Mutating an antibody Fv against a Pseudomonas DUF3077 protein

The target was a DUF3077 domain-containing protein from Pseudomonas.

Target sequence (residues cited without a prefix): MEITMKKMVPDPPTDLNSPRYTFPPHLPREQALLYAAKLMESLTKASDKYLNAKTDEAATSALDELARPTDLLAAVLIHLQNLERAR

Starting Fv (heavy chain H: and light chain L:, each numbered sequentially): VH: EVQLVESGAEVKKPGSSVKVSCMASGGSLDYYFVSWVRQAPGQGLEWMGGILPILEYINYAQKFQGRVTITADASTSTVYMELSSLRSEDTAVYYCARDSEPYSSSSGSGGMDVWGQGTTVTVSS VL: QSALTQPASLSGSPGQSITISCSGSSSNGIGDYGVSWYQQHPGKAPKLIIYDDSKRPSGVSDRLSGSKSGTTASLTISGLQAEDEADYYCSSLDSSYKAVFGGGTKLTVL

Modelled complex:
Amino acid sequence: MEITMKKMVPDPPTDLNSPRYTFPPHLPREQALLYAAKLMESLTKASDKYLNAKTDEAATSALDELARPTDLLAAVLIHLQNLERAR
Amino acid sequence: EVQLVESGAEVKKPGSSVKVSCMASGGSLDYYFVSWVRQAPGQGLEWMGGILPILEYINYAQKFQGRVTITADASTSTVYMELSSLRSEDTAVYYCARDSEPYSSSSGSGGMDVWGQGTTVTVSS
Amino acid sequence: QSALTQPASLSGSPGQSITISCSGSSSNGIGDYGVSWYQQHPGKAPKLIIYDDSKRPSGVSDRLSGSKSGTTASLTISGLQAEDEADYYCSSLDSSYKAVFGGGTKLTVL
Repeated sequence: MEITMKKMVPDPPTDLNSPRYTFPPHLPREQALLYAAKLMESLTKASDKYLNAKTDEAATSALDELARPTDLLAAVLIHLQNLERAR
Repeated sequence: EVQLVESGAEVKKPGSSVKVSCMASGGSLDYYFVSWVRQAPGQGLEWMGGILPILEYINYAQKFQGRVTITADASTSTVYMELSSLRSEDTAVYYCARDSEPYSSSSGSGGMDVWGQGTTVTVSS
Repeated sequence: QSALTQPASLSGSPGQSITISCSGSSSNGIGDYGVSWYQQHPGKAPKLIIYDDSKRPSGVSDRLSGSKSGTTASLTISGLQAEDEADYYCSSLDSSYKAVFGGGTKLTVL
């Protein structure tokens, strides 16, 4: 078997309180919710790709697709949390 | 690894527009903030704006607001910058740059780690 | 608009250490956000050498180190070599989450 999978599961986010991308404080709640929905859709598509993968390579690729949208979603959720605390 | 390739040099007249492309090979730009940075001859680096393609989140430098338009095409892994109403002081090298973070759970990411080769735009009458 | 202040030029002899400063010009950026540093040789694109105040990308010499105190960041190059002769730029975010660059420092190695 020449197929080698170095990593089958993406690294989890390191810290939801220290996101890799920080949205400006003035980003409206409604826009942040729309961003979260888009990122959840991307995560759902990657999950569907994983469940339907026919090869180890396709499965690994689908899992690798999770890392960046997860980081971005964490940033959006931190922003929404900050908006809630400011109420 | 990921490389950014920009479109070729342009010679433009004052009052016209230029559109520079930045294509990624070896990866996608969708989940990364992609910036445009220019450098006039003998001058420093000047950030113009950028885009996070998956969200279509765009942030422009105030100086260029109204003259610059940044867009992305996910199907070709390409980001574009269009600068309108060109003046001679817009003569510069225009770079695209990606803020990249491959799989790392322990390190913060920042800064522009992959740069295009630069596109020279000359504005002359 | 906020600017980051760097000395316009610095020089040093081979083997010496030199430090390039980068200061916020108002209540912007550097105290609140990570600082990155770029090295640019003539005719080339900038190269990221320091990010998140003090971290080095893979392939960047450990002779280059970054630090930050308050609203002032510093890039230190030890054991100066001819290839260190270049322009150096610091960068961070301003309070409106827009990237800003310092004016650049031309480093000459004599």

All structures and binding outcomes here are computed predictions, with no measured affinities behind them.

1. H:P102→E/L:Y97→W improved predicted binding, and the variant replaced the starting design as the template. In a shifted pose, L:W97 lay against the same loop residues as the tyrosine had, T22, F23, P24 and P25. H:E102 grazed R20, whereas the proline had no stable contact. A broader ring over the prolines or an acid near the arginine could account for the gain.

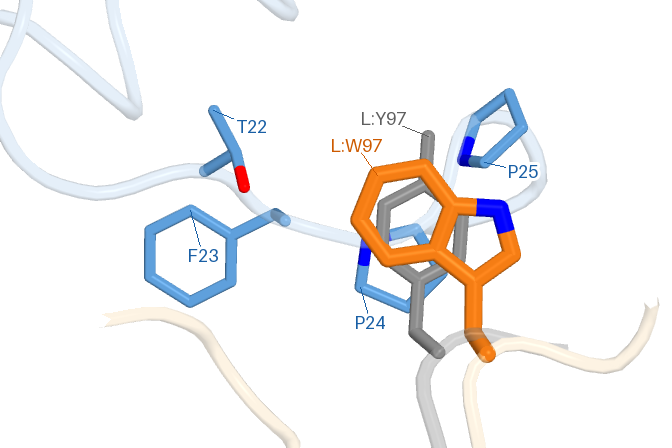
L:Y97→W beside T22, F23, P24 and P25, with the old side chain gray, the new one orange and target residues blue. Each close-up shows one of several predicted models, with close polar atoms joined by dashes; the discussion ignores those that don't recur across predictions.

2. With H:L55→M/H:S105→P, the modelled interaction became much weaker, and the template was kept. No reliable pose emerged. H:L55 had nestled against F23, Y35, K38 and L39, and H:S105 had formed a backbone hydrogen bond to Y21. Flexible methionine may have fitted less well than branched leucine, or proline may have distorted CDR-H3.

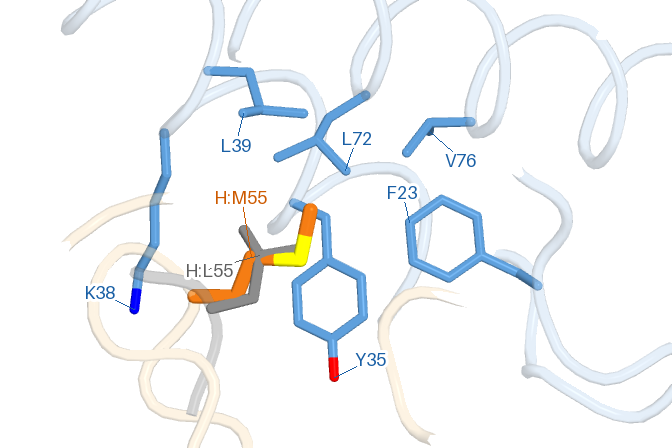
H:L55→M with F23, Y35, K38 and L39.

3. H:I54→G/H:S100→L was inferior by the score and was dropped. H:I54 had lightly touched K38, L39, S42 and L72, but glycine brushed only K38. H:L100 lost the serine's faint contact with R68. Although H:Y31 reached L39 in the altered pose, removing the side chain at H:54 probably left that surface less well covered.

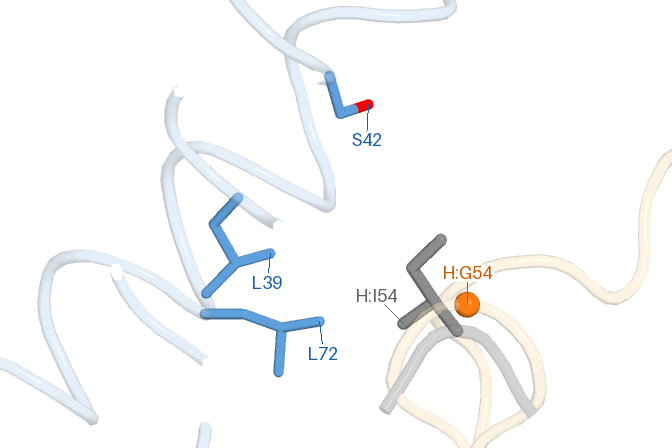
H:I54→G with L39, S42 and L72.

4. Predicted binding fell sharply with H:F33→G/H:L52→A, which was discarded. H:L52 had rested on Y21, F23 and L72, while H:F33 skimmed Y21. The variant could not be placed with confidence, plausibly because trimming both side chains removed hydrophobic bulk at the interface and support for the binder's loops.

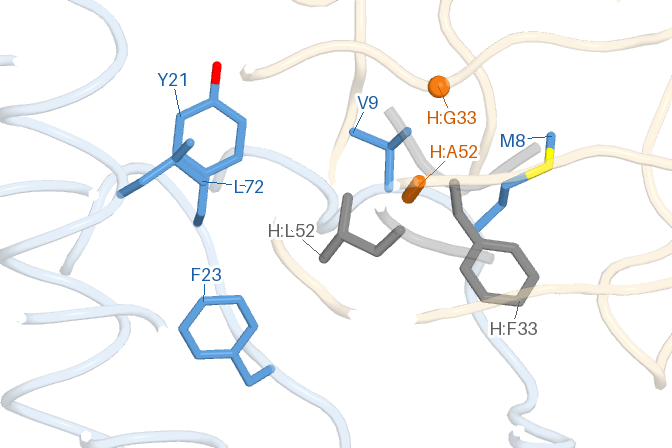
H:F33→G/H:L52→A with Y21, F23 and L72.

5. H:I54→F/L:G29→I strengthened the modelled interaction and became the template. Where isoleucine had made only glancing contacts, H:F54 packed against helical residues K38, L39 and S42 and formed a backbone hydrogen bond to K38. The pose moved, costing H:Y31 its packing on S42 and H:L55 its packing on K38. Neither residue at L:29 engaged the target steadily, so phenylalanine was the likelier contributor, though it was not tested alone.

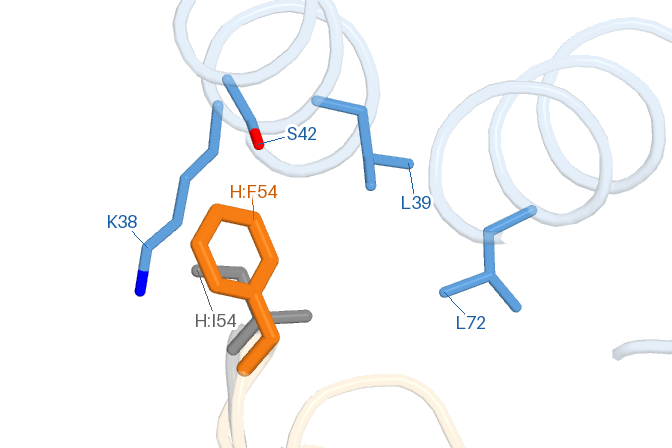
H:I54→F with K38, L39, S42 and L72.

6. H:S104→T/H:S106→R was expected to hurt binding and was not retained. H:S104 had lain against Y21, and H:S106 had contacted F23 and shared a main-chain hydrogen bond with T22. After the pose shifted, threonine merely grazed P19 and R20, and arginine found no lasting partner. New contacts from H:Y103 to R20 and H:S107 to T22 apparently did not compensate.

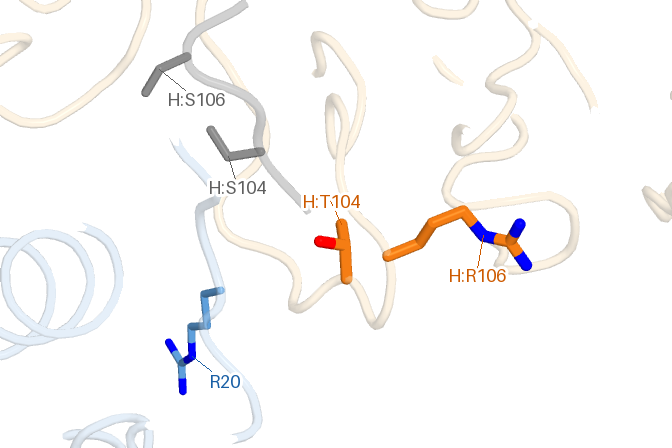
H:S104→T/H:S106→R near R20, with the old binder superimposed on the new pose.

7. H:F54→W/H:S107→Q greatly reduced predicted binding, leaving the template unchanged. No dependable pose was found. Because H:S107 had no steady contact to lose, a reasonable suspect was tryptophan, which may have been too large for the place phenylalanine occupied against K38, L39 and S42.

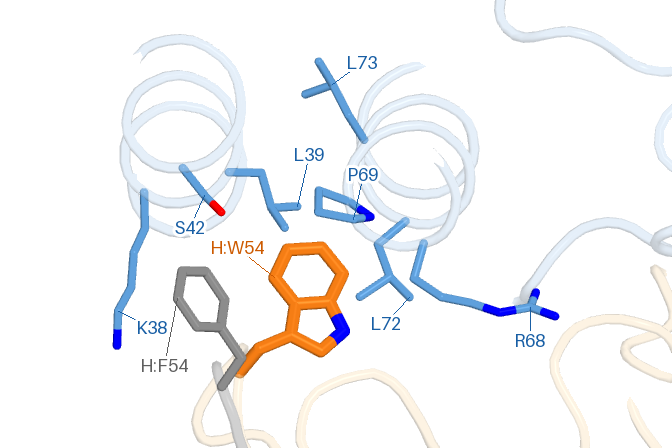
H:F54→W near K38, L39 and S42, with the variant superimposed on the earlier pose.

8. By the score, H:Y31→N/H:Y57→F was far inferior, and it was rejected. H:Y31 had hydrogen-bonded to S42 while covering R68, P69 and L72, and H:Y57 had lain against P24 and Y35. The variant's placement was uncertain. Losing the ring at H:31 was the larger chemical change, but the missing hydroxyl at H:57 could also have mattered.

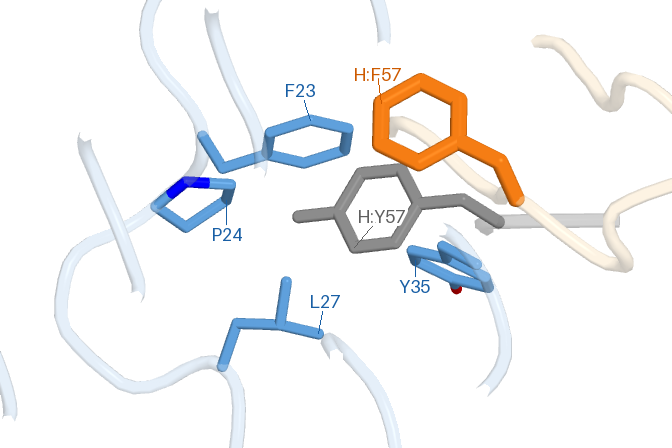
H:Y57→F with F23, P24, L27 and Y35.

9. The modelled interaction was also much weaker with H:Y31→N/H:Y103→R, so the template stayed. In a shifted pose, H:N31 contacted L72 and R68, with a backbone hydrogen bond to the latter, but lost S42 and P69. Unlike the uninvolved tyrosine, H:R103 made a salt bridge with D71, yet it also pressed against the like-charged R20. Despite new contacts elsewhere, H:S104 left Y21, H:S106 lost its bond to T22, and L:W97 left P25. These losses seemingly outweighed the salt bridge.

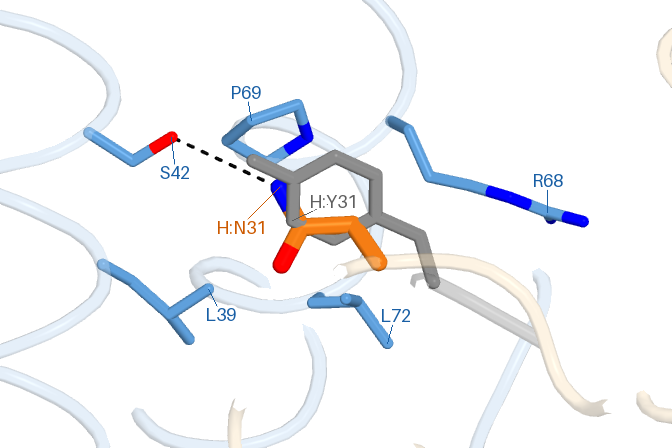
H:Y31→N with S42, R68, P69 and L72.

10. H:Y32→L/H:Y57→N was expected to hurt binding badly and was set aside. It yielded no trustworthy pose. The mutations removed one ring from R68 and another from P24 and Y35. Flat aromatic faces suit arginine and proline, and the smaller replacements probably could not supply that packing.

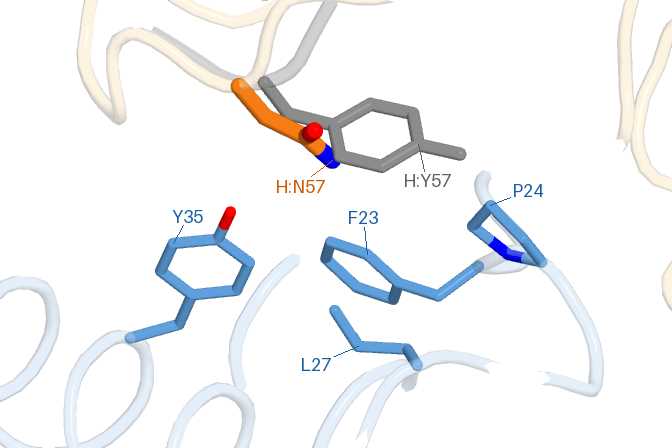
H:Y57→N with F23, P24, L27 and Y35.

11. For H:Y31→R/H:F54→H, predicted binding was greatly reduced, and the template remained. The complex could not be modelled confidently. Arginine would have put positive charge where tyrosine had lain on R68, and histidine would have offered K38 and L39 a smaller, more polar ring. Either could have been responsible.

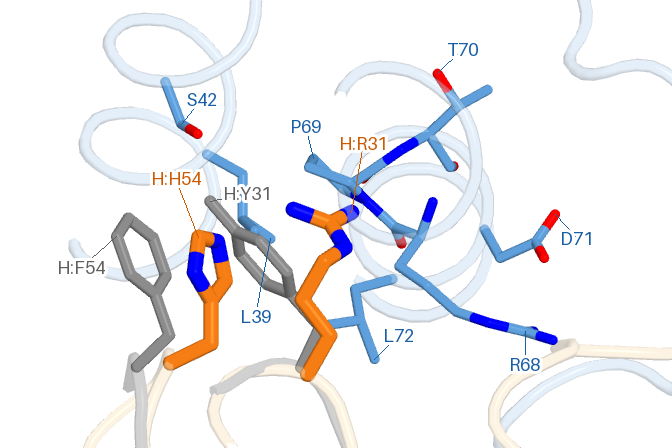
H:Y31→R/H:F54→H near L39, S42, R68, P69 and L72, with the variant superimposed on the earlier pose.

12. H:E102→Y/H:S105→N weakened the modelled interaction and was not kept. H:E102 had no steady contact in this template, and tyrosine only brushed Y21 and R68. At H:105, a light touch on T22 gave way to one on D71. The likely cost was indirect: as the pose moved, H:Y57 gained F23, but H:S104 lost Y21 and H:S106 lost its main-chain bond to T22.

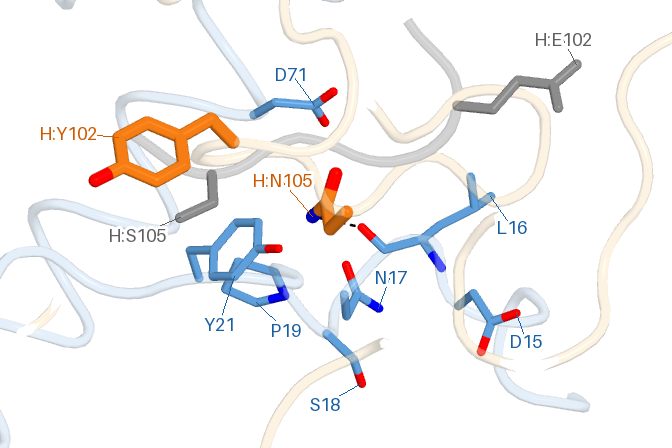
H:E102→Y/H:S105→N near P19, Y21 and D71, with the old binder superimposed on the new pose.

13. H:Y103→Q/H:S106→M was superior by the score and became the template. H:M106 gave up the serine's bond to T22 but packed against both Y21 and F23, a good setting for a flexible hydrophobic side chain. H:Q103 just reached R20, where tyrosine had made no stable contact. Backbone hydrogen bonds also appeared from H:Y31 to Y21 and from H:E101 to R20 and R68, suggesting that the benefit extended beyond the mutated pair.

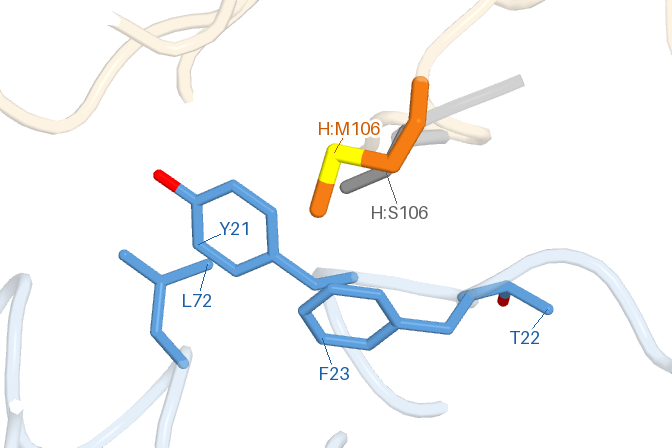
H:S106→M with Y21, T22, F23 and L72.

14. H:Y31→N/H:E101→F cut predicted binding severely and was discarded. No convincing pose remained. H:Y31 had linked Y21, S42, R68, P69 and L72, while H:E101 had backbone hydrogen bonds to R20 and R68. Besides removing the tyrosine ring, the pair eliminated a negative charge that presumably suited those two arginines.

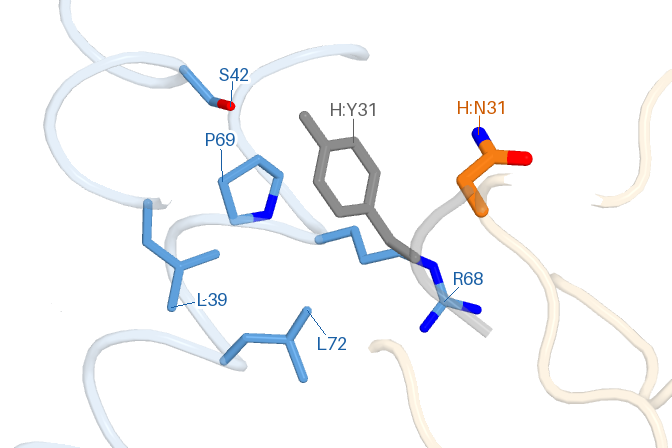
H:Y31→N with S42, R68, P69 and L72.

15. A much weaker modelled interaction followed H:S104→R/H:S105→D, and the template was retained. H:R104 still contacted Y21, but it lost the serine's main-chain bonds to R20 and T22 and brought positive charge close to R20. H:D105 grazed Y21 instead of T22. Contacts from H:Y31 to Y21, H:E101 to R68 and L:W97 to T22 also disappeared. Gains elsewhere, including a salt bridge from H:D99 to R68, apparently could not offset the loosened hold on the target's loop.

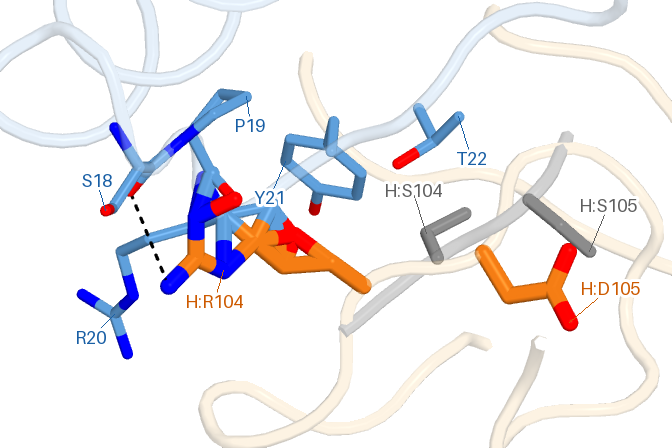
H:S104→R/H:S105→D with P19, R20, Y21 and T22.

16. H:E101→R/L:W97→Y proved far inferior by the score and was dropped. H:R101 packed on R68 and formed a salt bridge with D71, but it lost the glutamate's hydrogen bonds and sat near the positive R20. In the shifted pose, L:Y97 kept only P24 and P25, while H:Y31 lost its bond to Y21 and H:L55 left F23. Tyrosine had reached all four of its loop partners in the starting design, so the charge reversal may have driven this rearrangement.

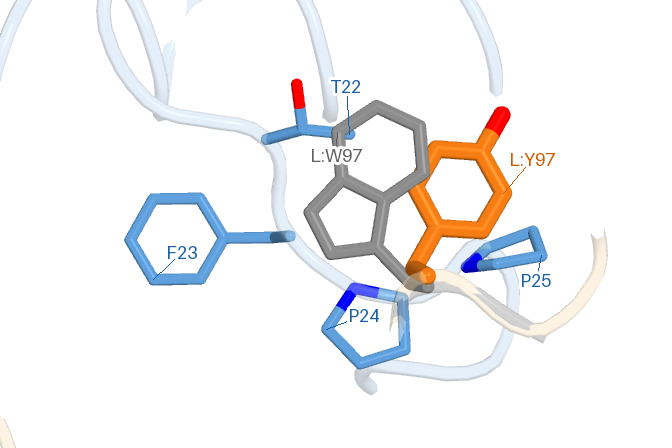
L:W97→Y beside T22, F23, P24 and P25, with the old binder superimposed on the new pose.

17. Predicted binding was reduced by H:E102→D/H:S104→K, and the template stood. The shorter H:D102 no longer brushed R20. H:K104 kept the main-chain bond to R20 and packed against it, but lost the bond to T22 and the contact with Y21. H:Y31 switched its backbone hydrogen bond from Y21 to R68. As in steps 6 and 15, a larger residue at H:104 seemed to fit the loop less well.

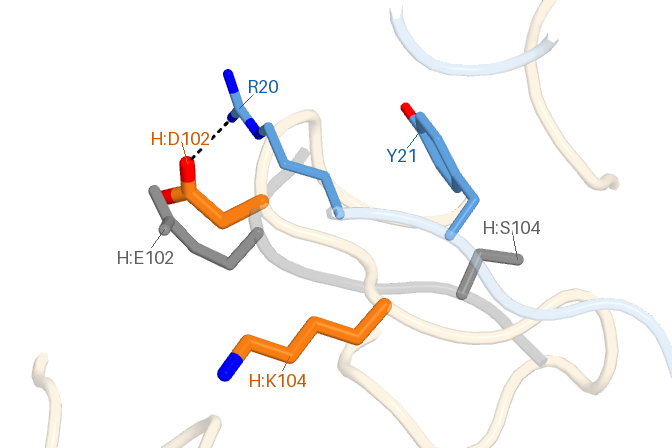
H:E102→D/H:S104→K with R20 and Y21.

The best design was the template from step 13, carrying H:I54→F/H:P102→E/H:Y103→Q/H:S106→M/L:G29→I/L:Y97→W. Its predicted binding was far better than that of the start, and its interface was modelled with confidence.

Final Fv: VH: EVQLVESGAEVKKPGSSVKVSCMASGGSLDYYFVSWVRQAPGQGLEWMGGILPFLEYINYAQKFQGRVTITADASTSTVYMELSSLRSEDTAVYYCARDSEEQSSMSGSGGMDVWGQGTTVTVSS VL: QSALTQPASLSGSPGQSITISCSGSSSNIIGDYGVSWYQQHPGKAPKLIIYDDSKRPSGVSDRLSGSKSGTTASLTISGLQAEDEADYYCSSLDSSWKAVFGGGTKLTVL

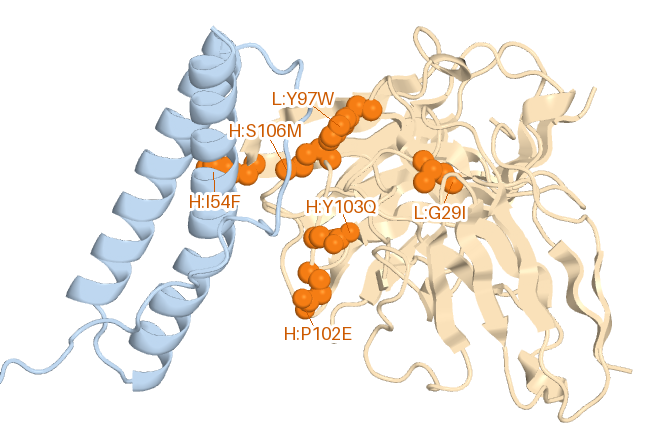
The final complex, with the target pale blue, the binder pale orange and side chains that differ from the start as orange spheres.

Because every step changed two residues, the preferences at single positions remain inferences. On the target's helices, the predictions favor aromatic and hydrophobic cover: H:Y31 across S42, R68, P69 and L72, H:Y32 on R68, H:L52 on L72, and H:F54 on K38, L39 and S42. H:L55 and H:Y57 join Y35 to the loop at F23 and P24. Along that loop, they favor a broad ring at L:97 over T22 to P25, methionine at H:106 against Y21 and F23, a small serine at H:104 for main-chain bonding, and glutamate at H:101 near R20 and R68.

The predictions argue against replacing H:Y31, shrinking the hydrophobic contact residues, enlarging H:54 to tryptophan or adding bulk at H:104. They also disfavor positive charge in CDR-H3 near R20, even when it gains a salt bridge to D71.